# Side-chain preferences of a minibinder against the exodeoxyribonuclease 7 small subunit

The surface that the binder covers on the small subunit of exodeoxyribonuclease 7 consists of two helices and the short loop joining them. It carries a long strip of nonpolar side chains, bordered by polar and mostly acidic residues. The binder, a 67-residue miniprotein, lays two helices of its own along this strip.

Target sequence: MSEEQPTFEENLATLETIVAQLEQGDIPLEQALTQFQKGVALSKELQTTLQDAEKTLTTMMNDSDQEVAFETPQGGTGDAD

Starting binder sequence: NLREAIRAALRVARAVAADYAAGPPDSPRSRREHRRAEREFYQAMIRRLDRIRREIYRELRRKKFNQ

Co-folded model of the target and the binder:
Amino acid sequence: MSEEQPTFEENLATLETIVAQLEQGDIPLEQALTQFQKGVALSKELQTTLQDAEKTLTTMMNDSDQEVAFETPQGGTGDAD
Amino acid sequence: NLREAIRAALRVARAVAADYAAGPPDSPRSRREHRRAEREFYQAMIRRLDRIRREIYRELRRKKFNQ
């Protein structure tokens, strides 16, 4: 149930919150690094979302044109029977 | 651009992690320098995230929130 991924807007808002927490500057460096790494991870997610919106049209051709070629060339098996 | 901003942030994250893994300095003199370096790491992290945020908004304006 808590499975849904955060939306783009939620990720962006979280990134802004992390920046504000770092600006307060009253947390230990270890915690600041943890928050910063989380912010970088969110940035990668945001970048991926932006790139997916752009590249979906470009890349979907080759990845999806194989669905029909999966069948069984083992027709000989039916012959042996 | 956003990709380069993220790469720059990753370099800062690695530098901060390396400093943390090295542990606190042994000498009293080094302790003051280490605390100063920590503040510089805070600022570097803030600047990197802030740049990333700006690049994201720039991309949003370019892609389709421009229509």
């Amino acid at each position: 149930m808590s499975e849904e991924q955060p939306t783009f807007e939620e990720n962006l808002a979280t990134l802004e919150t992390i920046v504000a927490q770092l600006e307060q500057g009253d947390i230990p460096l270890e915690q600041a690094l943890t928050q910063f790494q989380k912010g970088v991870a969110l940035s990668k997610e945001l970048q991926t979302t932006l790139q997916d919106a752009e590249k979906t049209l470009t890349t979907m051709m080759n990845d999806s044109d194989q669905e029909v070629a999966f069948e069984t060339p083992q027709g000989g098996t039916g012959d042996a029977d | 651009n956003l990709r380069e901003a993220i790469r720059a942030a990753l370099r800062v994250a690695r530098a901060v992690a390396a400093d943390y893994a090295a542990g606190p300095p042994d000498s009293p003199r080094s302790r003051r320098e280490h605390r100063r370096a920590e503040r510089e790491f805070y600022q570097a992290m803030i600047r990197r995230l802030d740049r990333i945020r700006r690049e994201i908004y720039r991309e949003l304006r370019r892609k389709k929130f421009n229509q």

At the start, the binder's first helix runs from target Q47 past F36 to L29 and E30. Its second returns from the loop at target I27 and P28, across F36, to F8, L50 and E54. Each variant is compared with its parent, the best design so far, and mutations always refer to the binder. All structures and binding effects described here are computed estimates, still to be confirmed by experiment.

## 1. Y20K and E59L

Binder Y20 lies against target E30 and hydrogen-bonds to it, while binder E59 touches target L50. With lysine and leucine in their places, the variant is inferior by the score. Its position on the target is uncertain, so new contacts cannot be assigned and neither mutation can be singled out.

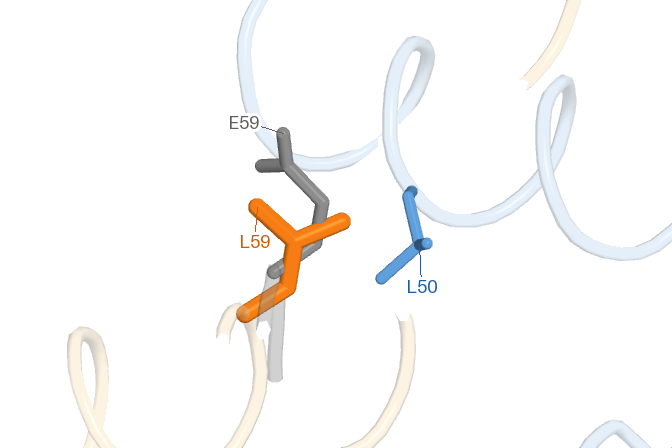
E59L is overlaid on the parent's pose beside target L50, with the old side chain gray, the new one orange and the target residue blue. Dashes in these pictures mark polar contacts in a single prediction; the text counts only contacts that most of the models share.

## 2. M45F

Phenylalanine replaces binder M45, which rests on target A32 and F36 from the second helix. By the score, this single mutation is inferior, and no reliable complex emerges. A rigid ring may be harder than a flexible methionine for this particular parent to accommodate.

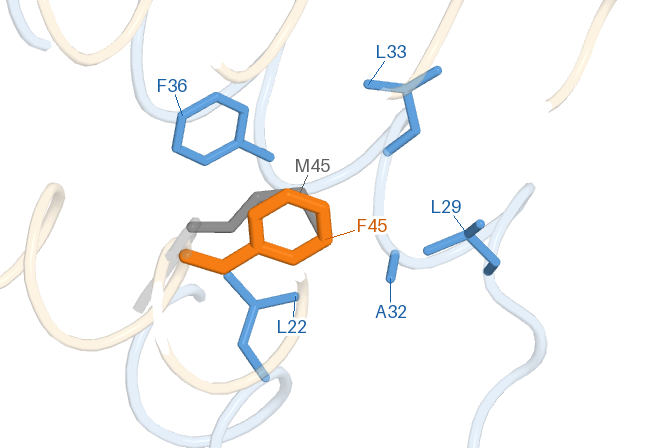
M45F is superimposed on the parent's pose among target L22, L29, A32, L33 and F36.

## 3. Y42Q and I56M

Binder Y42 hydrogen-bonds to the backbone of target I27 and P28 and leans on L29 and A32; binder I56 meets target L12 and L46. Changing them to glutamine and methionine proves inferior by the score. The binding geometry is unresolved, though poorer nonpolar packing at either site is a plausible cause.

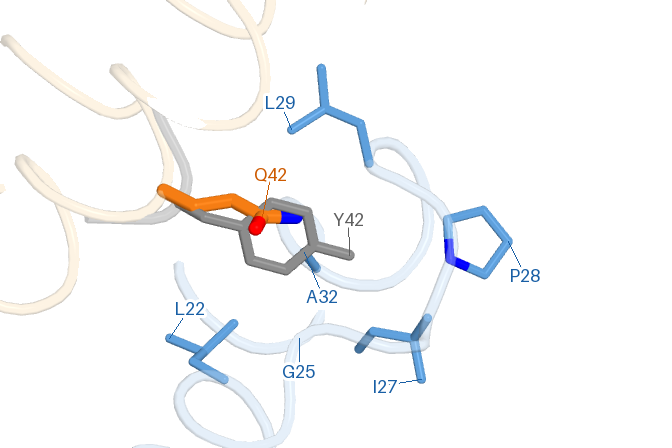
Y42Q is laid onto the parent's pose near target I27, P28, L29 and A32.

## 4. A9Y and D19M

Both mutations fall in the first helix, where binder A9 sits against target F36 and binder D19 only grazes target L29. The score marks the pair as inferior. No dependable placement is found, so crowding of target F36 by the much larger tyrosine remains a conjecture.

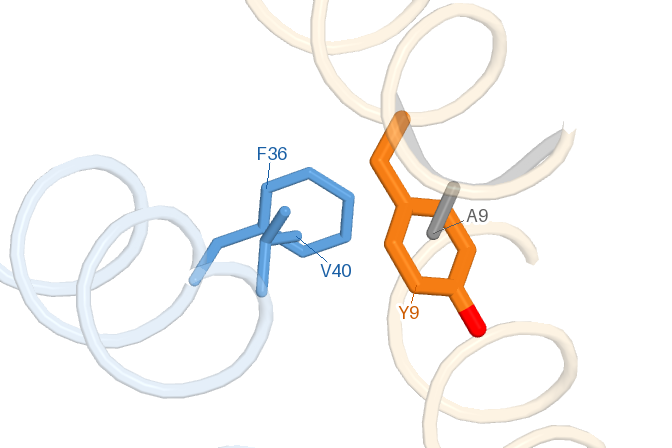
A9Y is shown with target F36 and V40.

## 5. A13Q and M45I

Binder A13 and M45 approach target F36 from different helices, and the methionine also touches target A32. The variant carrying glutamine and isoleucine is inferior by the score, with no clear docking arrangement. Either a polar amide or a branched side chain could disturb the packing around the target's ring.

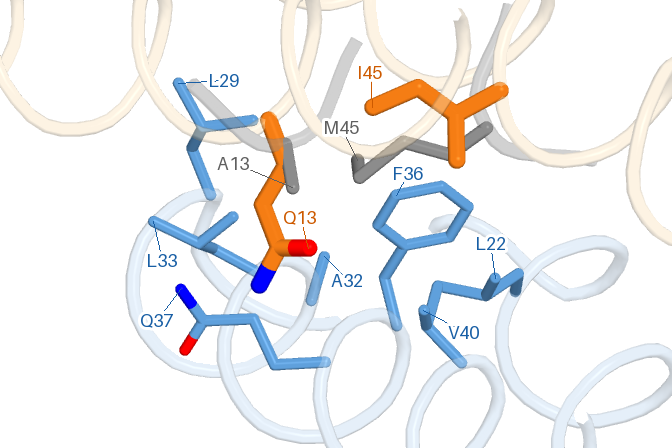
M45I and A13Q are overlaid on the parent's pose around target A32, L33, F36 and their neighbours.

## 6. L2Y and R3M

Near the binder's amino terminus, L2 contacts target Q47, which binder R3 scarcely reaches. Introducing tyrosine and methionine gives a design that is inferior by the score. Its modelled complex is too uncertain to explain why.

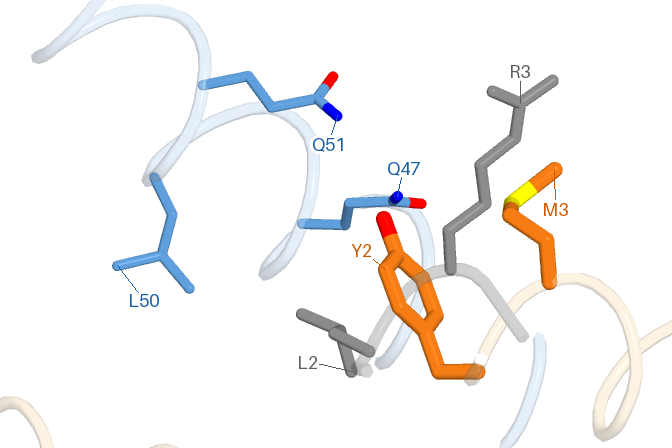
L2Y and R3M are placed on the parent's pose beside target Q47, L50 and Q51.

## 7. A13M and Y42D

Methionine replaces binder A13 at target F36, and aspartate replaces binder Y42 at the target's loop, L29 and A32. This combination is inferior to the parent by the score and has no well-defined pose. Exchanging a ring for a charge beside nonpolar residues may be costly, although A13M could also contribute.

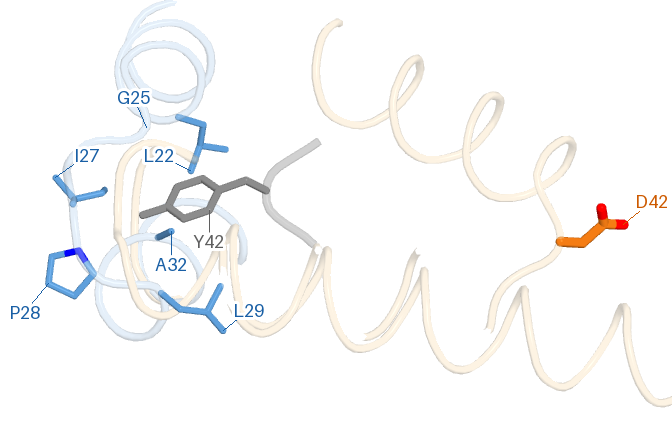
Y42D is superimposed on the parent's pose near target L22, I27, P28, L29 and A32.

## 8. E38K and E59D

One mutation reverses the charge of binder E38, which touches target L29; the other shortens binder E59, which touches target L50. The result is inferior by the score, and the starting design remains the parent. Both leucine contacts might suffer, but the prediction offers no trustworthy geometry in which to check.

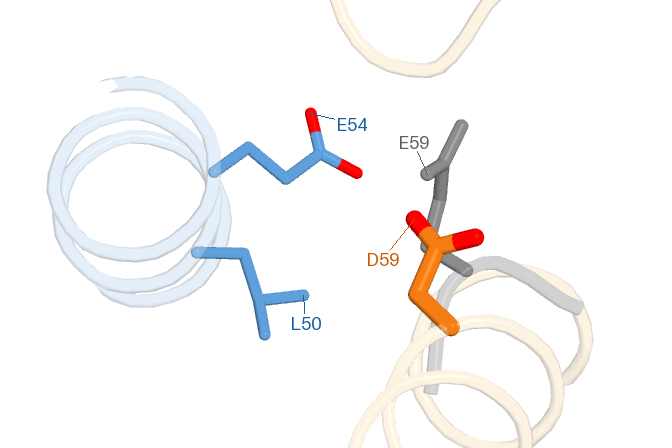
E59D appears beside target L50 and E54.

## 9. A13I and R48Q

Binder A13 and R48, both in contact with target F36, become isoleucine and glutamine. The variant is about level with the parent by the score and is not retained.

Binder I13 keeps the contact, whereas Q48 hardly reaches the ring. Elsewhere, binder Y20 and F41 gain target L29, and binder M45 gains target L33. In exchange, binder V12 loses target F36, binder V16 loses target L33, and the hydrogen bond to target E30 disappears. These gains and losses may roughly cancel.

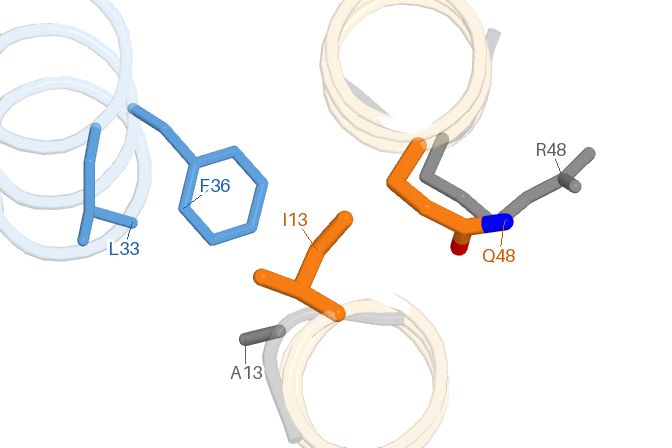
A13I and R48Q are shown with target L33 and F36, with the parent laid onto the variant's pose.

## 10. Y20I and D50R

Isoleucine replaces binder Y20, the hydrogen-bond partner of target E30, and arginine replaces binder D50, which has no consistent target contact. The variant is far superior by the score and becomes the parent.

Binder I20 packs against target L29, E30 and L33, while binder R50 lies against target E23 and forms a salt bridge with it. Covering two leucines is probably worth more than an exposed hydrogen bond, and a positive charge should suit this acidic border better than aspartate. The two contributions cannot be separated.

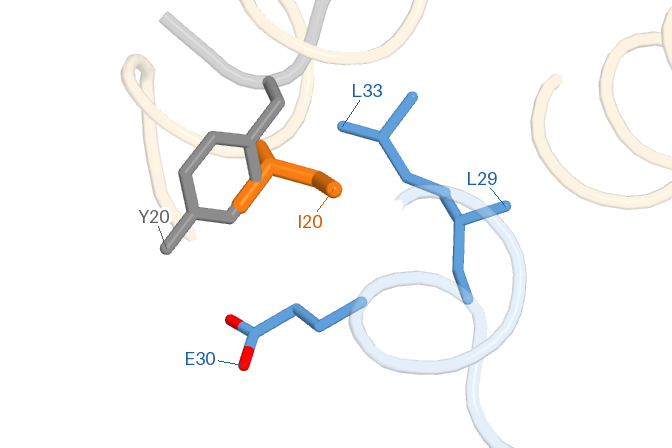
Y20I is drawn with target L29, E30 and L33.

## 11. L10E

In the current parent, binder L10 touches target V40 and K44 from the first helix. Glutamate here is superior by the score, and the mutation is carried forward.

Binder E10 gives up target V40 but stays against K44, now with a salt bridge. Because this mutation stands alone, the gain belongs to it. The position probably lies at the rim of the interface, where a carboxylate can pair with lysine while remaining partly hydrated.

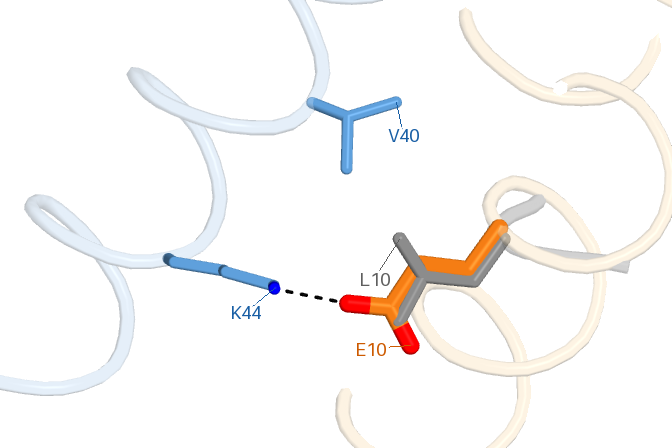
L10E is shown beside target V40 and K44, with the parent overlaid on the variant's pose.

## 12. D19F and K63V

Binder D19 just brushes target L29, and binder K63 now rests on target L50 and hydrogen-bonds to its backbone. Substituting phenylalanine and valine yields a design superior by the score, which takes over as parent.

Binder F19 settles on target L29, and binder V63 meets target A53, E54 and L57, although binder E59 loses target L50. Broader nonpolar coverage at one or both ends of the interface is the likely benefit.

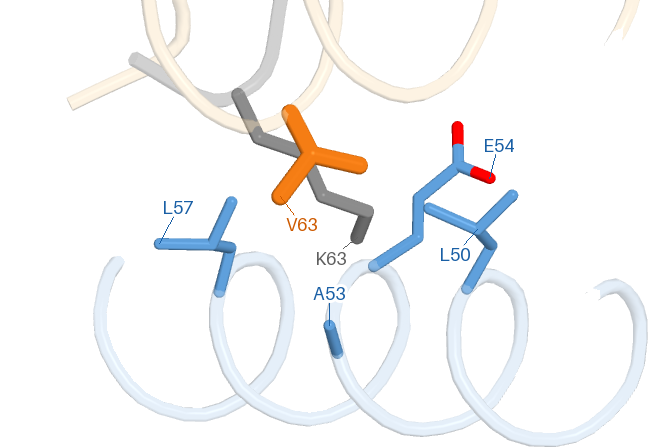
K63V appears with target L50, A53, E54 and L57.

## 13. L2K and A13L

Lysine replaces binder L2 beside target Q47, and leucine replaces binder A13 against target F36. By the score, the variant is far inferior, and it cannot be placed reliably on the target. Bulk alone is an incomplete explanation, since isoleucine was tolerated at position 13 in variant 9. Leucine's different shape, the new charge at position 2, or both may be responsible.

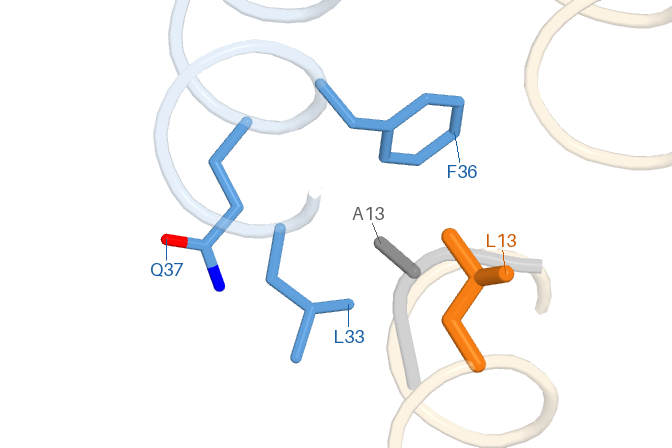
A13L is drawn among target L33, F36 and Q37.

## 14. R53Q and K64F

In the second helix, binder R53 forms a salt bridge with target E16, while binder K64 makes no lasting contact. Their replacement by glutamine and phenylalanine is superior by the score, and both mutations pass into the parent.

Binder Q53 touches target L15, and binder F64 covers target A53 and L57. Binder R50 loses its packing against target E23 but keeps the salt bridge. The added aromatic contact may outweigh the lost charge pair with target E16, although neither mutation is tested alone.

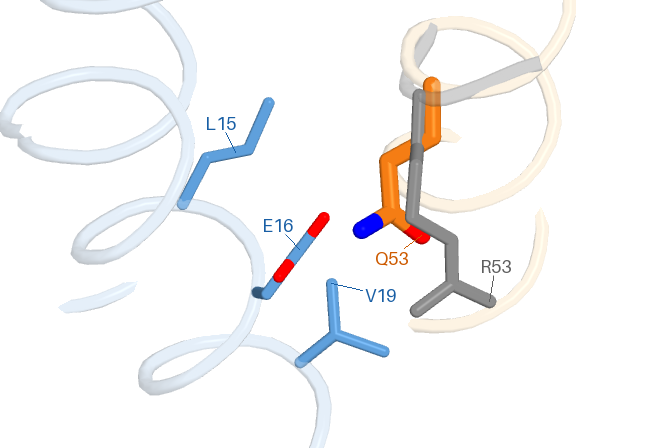
R53Q is shown with target L15, E16 and V19.

## 15. A13S and L49K

Serine replaces binder A13 at target F36, and lysine replaces binder L49, which nestles among target L15, V19, F36 and G39. The score rates this variant far inferior. No credible complex is obtained, but burying a charge in such nonpolar surroundings is the likeliest penalty, perhaps compounded by the serine hydroxyl.

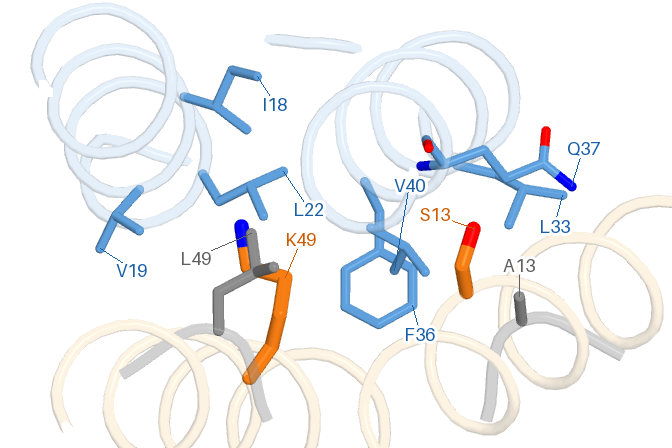
L49K and A13S are laid onto the parent's pose near target V19, L22, L33, F36 and V40.

## 16. Y42L

Binder Y42 now hydrogen-bonds to the backbone of target I27 and L29 and lies against L29 and A32. Leucine in its place is roughly equivalent by the score, so the parent stands.

Binder L42 contacts target L22, binder M45 gains target L33, and binder E59 regains target L50. The tyrosine's hydrogen bonds thus seem dispensable in this parent when other nonpolar packing replaces them.

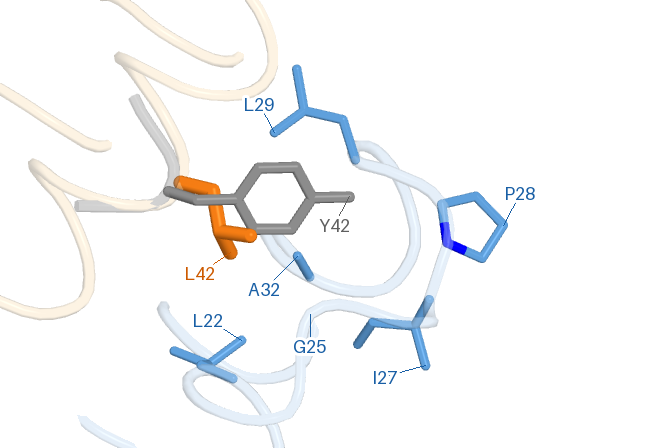
Y42L appears among target L22, I27, P28, L29 and A32.

## 17. R3T

Threonine replaces binder R3, which makes only glancing contact with target Q47. The score is essentially unchanged, and the parent is kept. Binder T3 hydrogen-bonds to target Q47, but such a peripheral bond probably offers little over bonding to water.

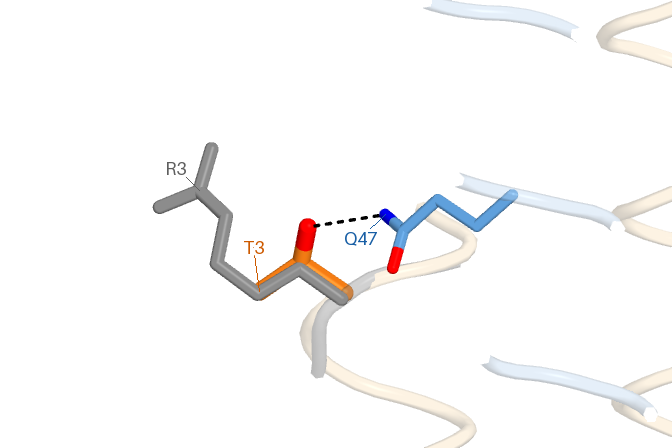
R3T is drawn beside target Q47.

## 18. M45F

Phenylalanine again replaces binder M45, which still rests on target A32 and F36. In this parent the mutation is about neutral by the score and is not adopted.

Binder F45 reaches target L22, L29, A32, L33 and F36, so wider contact need not improve predicted binding. The contrast with variant 2 suggests that an interface better anchored elsewhere tolerates the ring more readily.

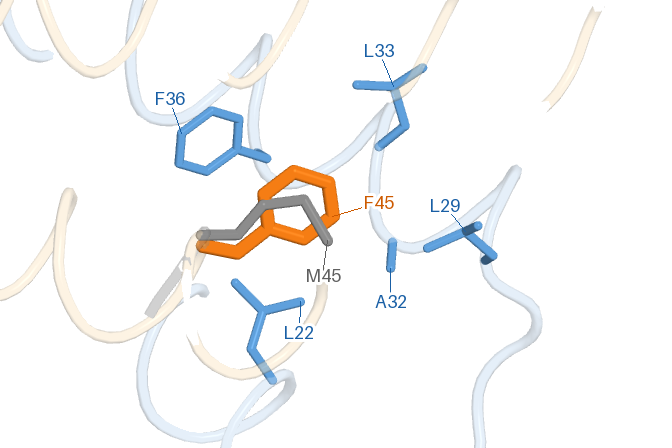
M45F is shown among target L22, L29, A32, L33 and F36.

## The final design and the target's preferences

The best design is variant 14, which carries L10E, D19F, Y20I, D50R, R53Q, K63V and K64F. It is far superior to the start by the score, and its interface is predicted with confidence.

Final binder sequence: NLREAIRAAERVARAVAAFIAAGPPDSPRSRREHRRAEREFYQAMIRRLRRIQREIYRELRRVFFNQ

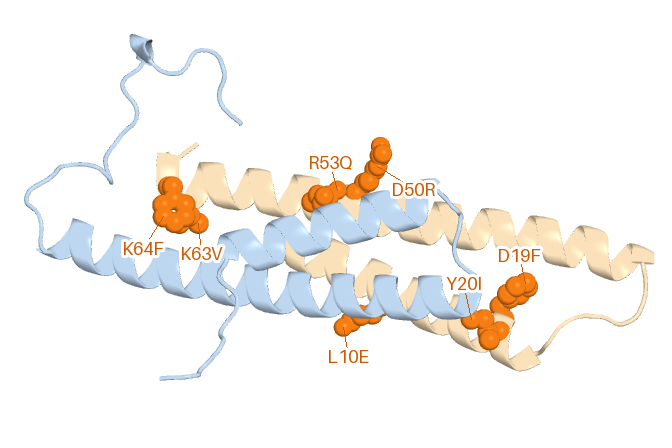
The final complex is shown with the target pale blue, the binder pale orange and the side chains that differ from the start as orange spheres.

The predictions favor a nonpolar centre, with binder A9, V12, A13, M45 and L49 surrounding target F36, and binder I56 and L60 continuing along the strip. They also favor hydrophobic coverage at both ends: binder F19 and I20 over target L29, and binder V63 and F64 over the stretch from target A53 to L57. At the borders they favor complementary charges, with binder E10 facing target K44 and binder R50 facing target E23. Among the retained mutations, only L10E is supported in isolation.

Binder position 42 accepts tyrosine or leucine, and position 45 accepts phenylalanine in the improved background, though methionine is the safer choice. On the evidence of paired mutations, the predictions argue against a charge at position 49, glutamine or aspartate at 42, and a large ring at 9. At position 13 they favor keeping alanine, with isoleucine the only tested replacement that appears tolerated.